User: How can a binder cover a patch of greasy helical side chains while also satisfying the charges and loop backbone around it? My target is the Death-on-curing protein from Kineococcus, and I have a 94-residue minibinder.

Target: MIRPVRYLTVGDLVRFTAIFPDGPYDVRDAGLLALAAERPQLQVLGRDAYPDLPRKAAALLHSIVRTRPLVDGNERTALLAALAMLHLNGTGVAATSARAGLALTRDVAEGTLDDVPEIAARLTRLVERGVSD

Starting binder: GAKEYFRELKKLVKKAKKATEKDEIASILFEILEVISELVKSDEVEEDDKEKLLLIFYDLVIFLFLLSKTNPSILELYKILRRLSKVIYKYTGN

Computed backbone of the complex, before any changes:
């Protein structure tokens, strides 16, 4: 059964920037980070712009990777945020698929993958497949 | 050296498996994350193993996040700790 979607806050994203071993990652633009946190909930003409959980997580990832609100670590933070959102809502397995997820976020950063529905499809395949050792 | 850090991880994994309270689990996992952070910097750890440790780090951070927001299954934590134990065994022999 589908539950109401739970969203990450700006505070969650800030905490993620501080936890990596090569961090903390400095915030370059707090406004862009806040907009990224809010993007999954965006409504256009009274309808969700991102109508399902995978597209919401993809929108969050895409926003961070493309607008680059951090001085460094945008890809790692974007992937962590997207995975955390999926897991918060009961989707996915342990992030052993993080390697493939980092490759996905690199493709978004380079512009070769820019379509939110396609990013969502890639994220879905990562979490449904689960990478065993 | 790295072997001493892996022995500390072994002790922490044992403590984590025995813990039942959320606050206790979180405290132990933060200690584990700290030791992993030192091991990924060590020149005594193979690059492939550093990659495995970083993936485990990612999973533990997500579990800690979930622990703060919901009631995640303890079985998910044990799966992560089993993967960590495989790396520990490689460097400690037990």
């Amino acid at each position: 059964m589908i539950r109401p979607v739970r969203y990450l806050t700006v505070g969650d994203l800030v905490r993620f920037t501080a936890i990596f071993p090569d961090g903390p990652y400095d915030v370059r633009d707090a406004g862009l980070l806040a907009l990224a946190a809010e993007r999954p909930q965006l409504q256009v003409l009274g309808r969700d712009a991102y109508p399902d959980l995978p597209r919401k997580a993809a929108a969050l990832l895409h926003s961070i990777v493309r607008t680059r609100p951090l001085v460094d670590g945008n890809e790692r933070t974007a992937l962590l945020a997207a995975l955390a959102m999926l897991h918060l809502n009961g989707t996915g397995v342990a992030a052993t698929s993080a390697r493939a997820g980092l490759a996905l976020t690199r493709d978004v950063a380079e512009g070769t993958l820019d379509d939110v529905p396609e990013i969502a499809a890639r994220l879905t395949r990562l979490v449904e497949r689960g990478v065993s050792d | 050296g790295a072997k001493e850090y892996f022995r500390e991880l072994k002790k922490l994994v044992k403590k984590a498996k025995k813990a039942t309270e959320k606050d206790e689990i979180a405290s132990i996992l933060f200690e584990i994350l700290e030791v992993i952070s030192e091991l990924v910097k060590s020149d005594e750890v193979e690059e492939d193993d550093k990659e495995k440790l970083l993936l485990i780090f990612y999973d533990l951070v997500i579990f800690l996040f979930l622990l703060s927001k919901t009631n995640p299954s303890i079985l998910e934590l044990y799966k992560i700790l089993r993967r960590l134990s495989k790396v520990i065994y490689k460097y400690t022999g037990n």

Expert: The binder starts out relying on its third helix. Its Phe57, Tyr58, Val61, Ile62, Phe65 and Leu66 cover the largely nonpolar patch, while its Glu51 and Lys69 form salt bridges with target Arg99 and Asp12, respectively. Every structure and outcome here is computed rather than measured. Each variant is compared with the working design, meaning the best one so far.

User: How does the I62S variant compare with the starting design in affinity?

Expert: It is predicted to fall far short. Binder Ile62 rests against target Leu80, Leu83 and His87, and with serine no reliable bound arrangement emerges. A small polar group probably leaves that hydrophobic surface unfilled. Isoleucine stays.

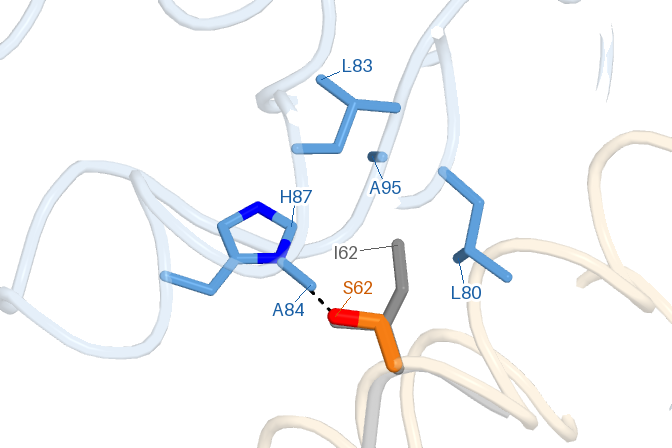
I62S, with the old side chain in gray, the new one in orange, and target residues including Leu80, Leu83 and His87 in blue. Each close-up shows one of several predicted models, with close polar atoms joined by dashes; the text follows the consensus of the predictions, so the two can differ.

User: Any binding penalty from E51D?

Expert: None; the prediction is a bonus. Binder Glu51 has a salt bridge to target Arg99, whereas Asp51 lies against that arginine and hydrogen-bonds to the backbone of target Ala98 and Arg99. Binder Asp48 takes over the salt bridge. The shorter carboxylate seems better placed to meet the backbone, and E51D enters the working design.

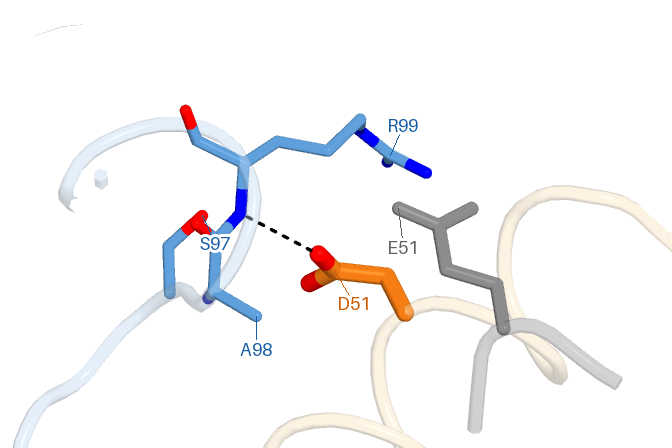
E51D beside target Ser97, Ala98 and Arg99.

User: Pick the word for the F65L variant's binding: stronger or weaker?

Expert: Weaker, as modelled. Binder Phe65 spans target Leu8, Asp12, Phe16, Ala84 and Leu88, while leucine only grazes Leu8, Asp12 and Ala84. A new contact between binder Leu55 and target Ser97 apparently cannot replace the broad ring, so Phe65 remains.

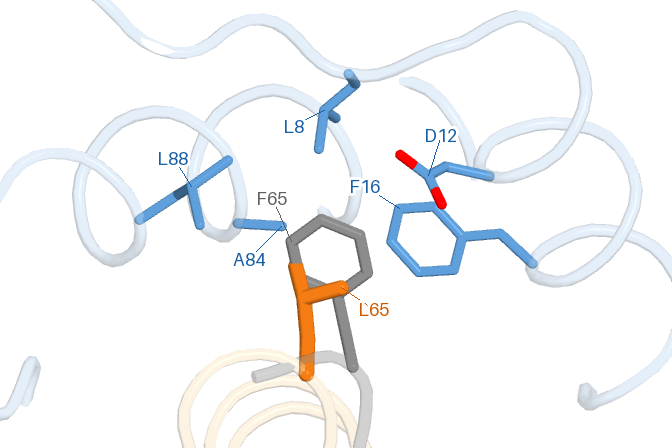
F65L among target Leu8, Asp12, Phe16, Ala84 and Leu88.

User: Could I62V give the binder a tighter hold?

Expert: No, a looser hold is expected. In the working design, Ile62 meets target Leu80, Leu83, Ala84 and His87. Valine, one carbon smaller, loses both leucines, which suggests that reach matters as well as hydrophobicity. It is not kept.

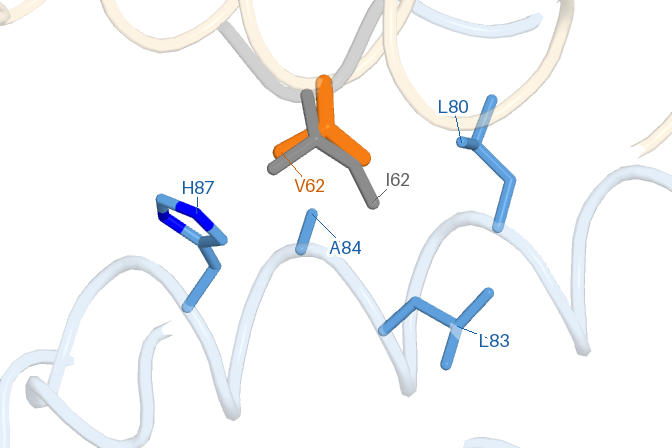
I62V against target Leu80, Leu83, Ala84 and His87.

User: How does a variant with both E47Y and D51E compare with the working design?

Expert: Its predicted affinity falls short. Binder Glu47 brushes target Arg99, and binder Asp51 bonds to the target backbone at Ala98 and Arg99, but neither replacement keeps a steady contact. Undoing E51D plausibly contributes, though the tyrosine's own effect is unknown. Both substitutions are dropped.

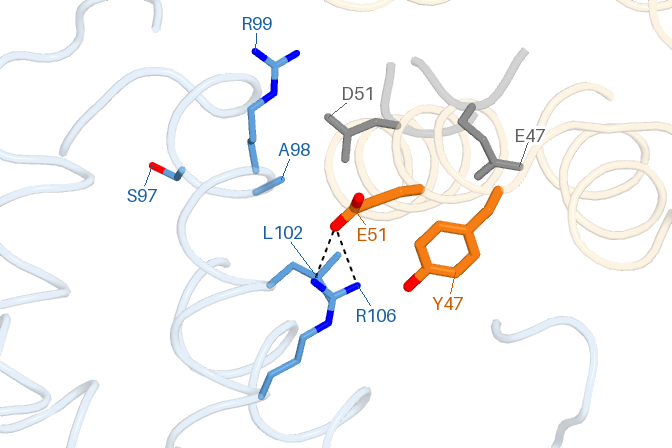
E47Y and D51E near target Ser97, Ala98, Arg99, Leu102 and Arg106.

User: Does I62W carry a binding penalty?

Expert: Yes, a large predicted one. Isoleucine's fit against target Leu80, Leu83, Ala84 and His87 gives way to a complex that cannot be placed with confidence. The indole is probably too bulky for the space, and the binder keeps Ile62.

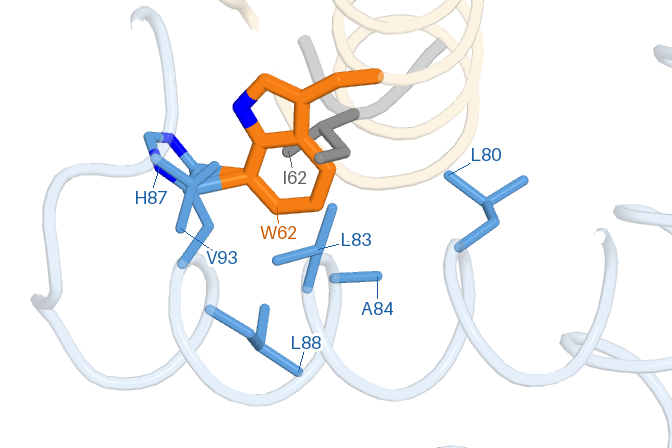
I62W with target Leu80, Leu83, His87 and their neighbors.

User: Stronger or weaker binding with D59Q?

Expert: Stronger, by the prediction. Binder Asp59, on the third helix, only skims target Ala94, and glutamine skims Ala94 and Ala95. Such faint contacts do not explain the gain, although removing a charge beside this loop might lower the cost of shedding water. Gln59 is carried forward.

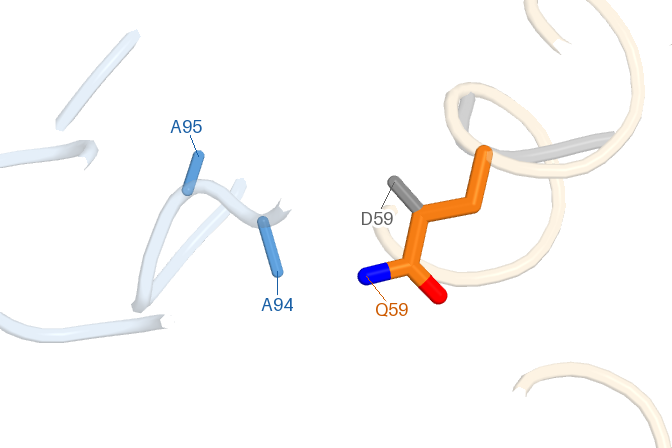
D59Q next to target Ala94 and Ala95.

User: Could L55S tighten the hold on the target?

Expert: Yes, the modelled hold is tighter. Binder Leu55 leans on target Ala95 and Thr96, whereas serine hydrogen-bonds to the backbone of Thr96 and Ala98. Binder Gln59 also settles against target Ala95, though binder Lys69 comes near the like-charged target Arg15. A small hydroxyl seems to suit the loop's exposed backbone, and Ser55 joins the working design.

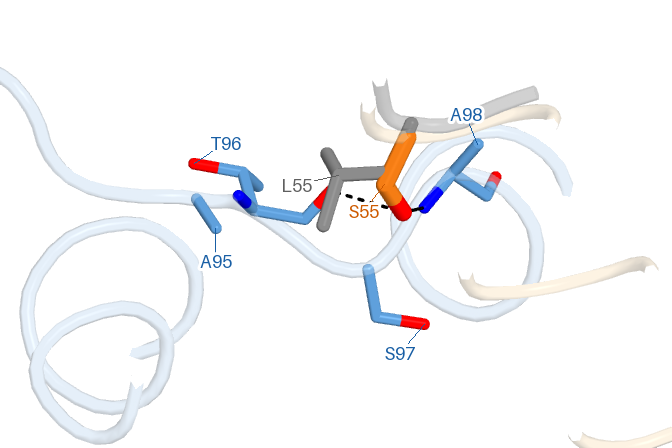
L55S along target Ala95, Thr96, Ser97 and Ala98.

User: Where does the F30V variant's affinity stand against the working design?

Expert: The two are predicted to match closely. Binder Phe30, on the second helix, touches target Ile19, and valine has no lasting contact. Meanwhile binder Gln59 gains a hydrogen bond to the backbone of target Ala94, so the loss may be minor or offset. Phe30 is retained.

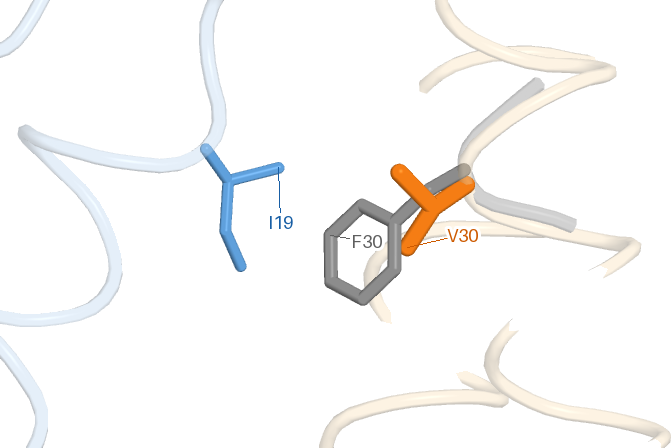
F30V near target Ile19.

User: Any cost to binding from S55Y?

Expert: Yes, a computed penalty. Serine's bonds to target Thr96 and Ala98 are exchanged for backbone bonds to Ala94 and Ala95, with the tyrosine lying along Ala94 to Thr96. Binder Gln59 loses its contact with target Ala95. The longer side chain probably puts its hydroxyl in a less useful place, so Ser55 stays.

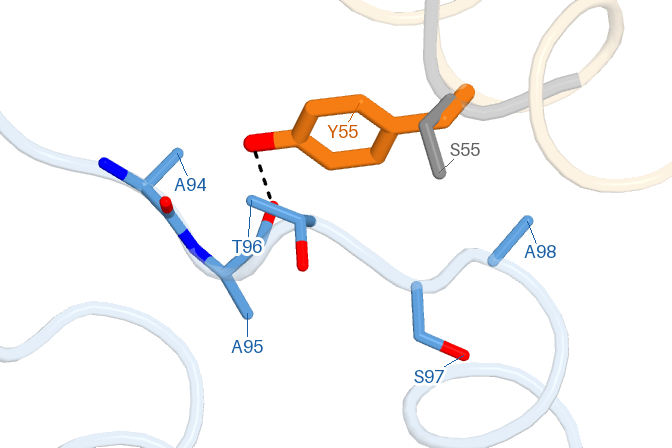
S55Y beside the target stretch from Ala94 to Ala98.

User: Which word fits binding with R83K, stronger or weaker?

Expert: Neither; the predictions are about equal. Binder Arg83, on the fourth helix, sits against target Ala95, while lysine just reaches target Val93. The positive charge is preserved, and the shift in contact appears to matter little. The working design is unchanged.

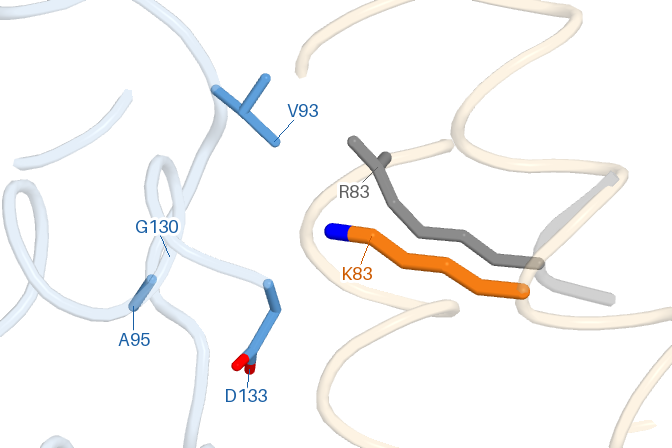
R83K with target Val93, Ala95, Gly130 and Asp133.

User: Might I62Y give a tighter grip?

Expert: No, a far looser one is predicted. Isoleucine nestles among target Leu80, Leu83, Ala84 and His87, but tyrosine yields no dependable bound structure. Taken with serine, valine and tryptophan, this suggests a nonpolar pocket with narrow limits on size. Binder Ile62 remains.

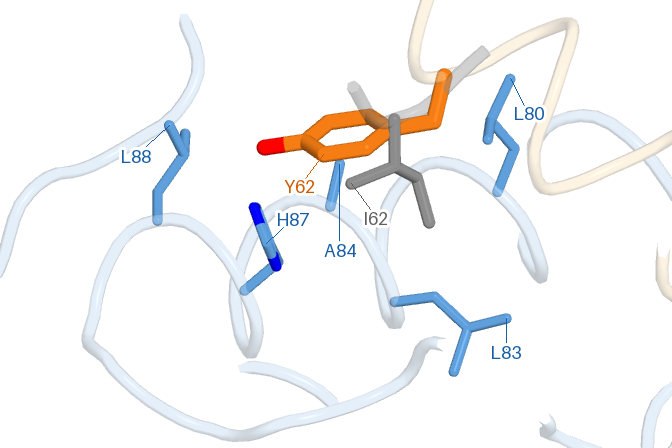
I62Y among target Leu80, Leu83, Ala84, His87 and Leu88.

User: How does the L66F variant measure up in affinity?

Expert: It falls far below the working design in the prediction. Binder Leu66 contacts target His87 and Leu88, and phenylalanine adds Ala84. However, binder Phe65 loses target Ala84 and Leu88 and meets Arg15, to which binder Ser68 now hydrogen-bonds. Binder Gln59 trades contact with target Ala95 for a backbone bond to Ala94. The new ring seems to push its neighbor out of place, so Leu66 stays.

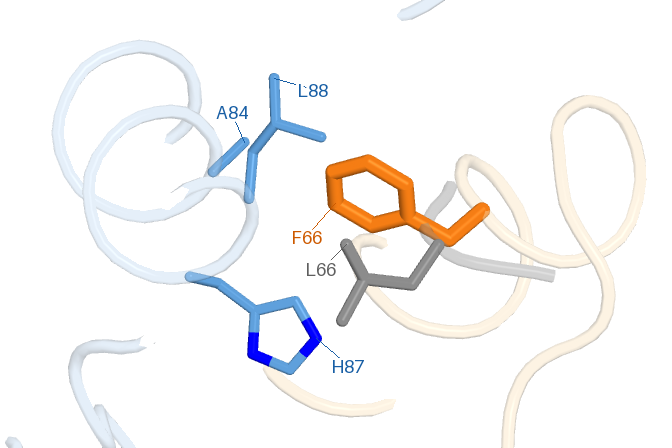
L66F against target Ala84, His87 and Leu88.

User: Is there a binding penalty from V61G?

Expert: None; it brings a predicted gain. Binder Val61 presses on target Ile19 and Leu80, which glycine hardly reaches, and binder Ile62 loses target Leu80 too. Binder Gln59 leaves target Ala95 and bonds to the backbone of Val93, while binder Lys69 no longer sits near target Arg15. Glycine usually destabilizes helices, so the result is not obvious, but the extra room may let the helix seat differently. Gly61 is adopted.

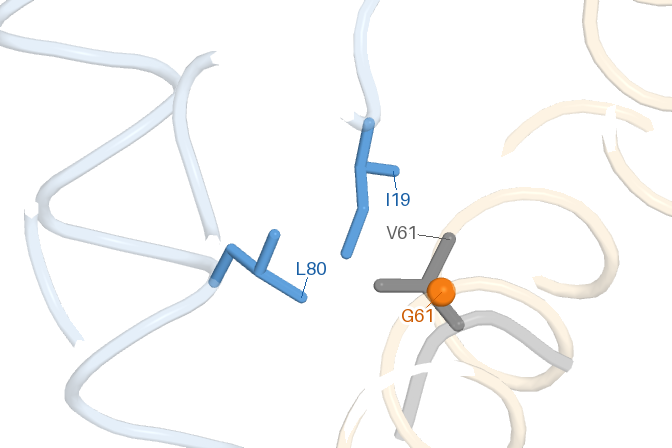
V61G facing target Ile19 and Leu80.

User: With L64I and R83W together, is binding stronger or weaker?

Expert: Stronger, as computed. Binder Leu64 has no stable partner, whereas Ile64 reaches target Ile19. Binder Arg83 now only grazes target Ala94, whereas Trp83 lies against Ala95. Binder Glu76 also gains a hydrogen bond to target His87. Added nonpolar contact may explain the gain, but neither substitution can be credited alone. Both are kept.

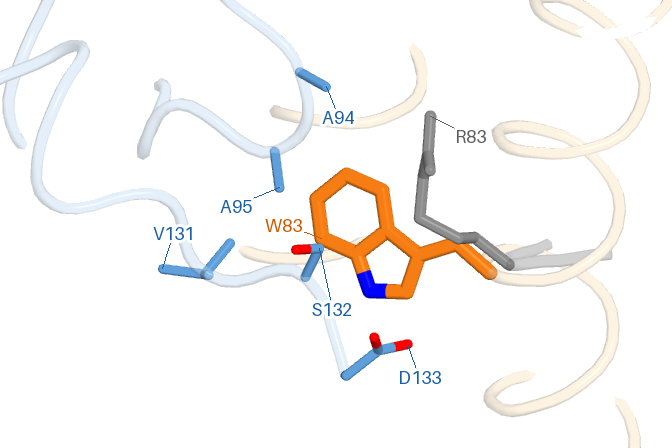
R83W near target Ala94, Ala95, Val131, Ser132 and Asp133.

User: Could Q59F make the hold tighter?

Expert: No, it is expected to loosen. Both side chains contact target Val93 and Ala94, but phenylalanine cannot make glutamine's hydrogen bond to the Val93 backbone. The bond from binder Glu76 to target His87 also disappears, while binder Lys69 gains contact with target Leu88. The lost polar bonds probably outweigh that addition, and Gln59 stays.

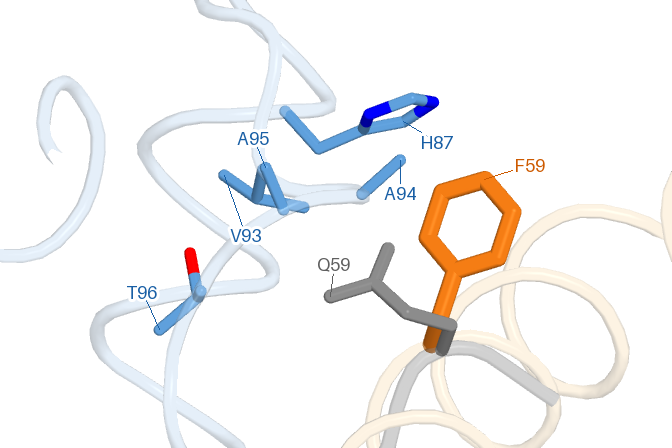
Q59F with target His87 and the loop from Val93 to Thr96.

User: Which design ranks highest overall?

Expert: The one carrying E51D, L55S, D59Q, V61G, L64I and R83W, which is predicted to bind far better than the start and has a confidently modelled interface.

Final binder: GAKEYFRELKKLVKKAKKATEKDEIASILFEILEVISELVKSDEVEEDDKDKLLSIFYQLGIFIFLLSKTNPSILELYKILRWLSKVIYKYTGN

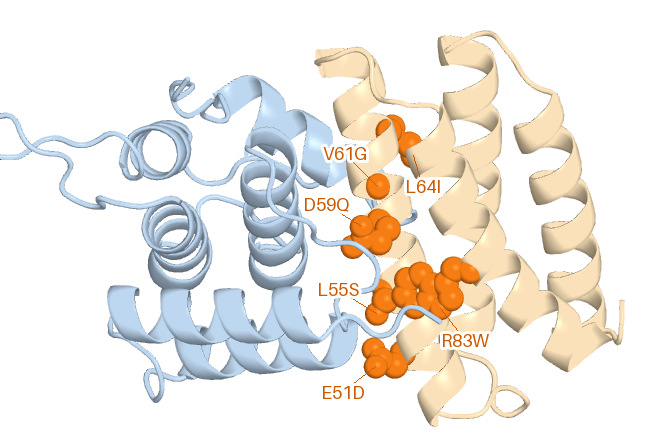
The final complex, with the target in pale blue, the binder in pale orange, and side chains that differ from the start as orange spheres.

User: What does this target want from a binder?

Expert: The predictions favor a closely fitted hydrophobic center on the binder's third helix: isoleucine at 62 against target Leu83, Ala84 and His87, a broad phenylalanine at 65, and leucine at 66. Binder Phe57 and Tyr58 cover the area around target Phe20, and binder Lys69 pairs with target Asp12, though no variant tests those positions.

Along the target stretch from Val93 to Arg99, they favor polar side chains sized to bond with backbone, namely binder Asp51, Ser55 and Gln59. They also prefer glycine to valine at binder position 61, and favor binder Ile64 and Trp83 as a pair.

In the binder, they argue against shrinking positions 62 or 65, lengthening the acid at 51, and placing aromatic rings at 55, 59, 62 or 66.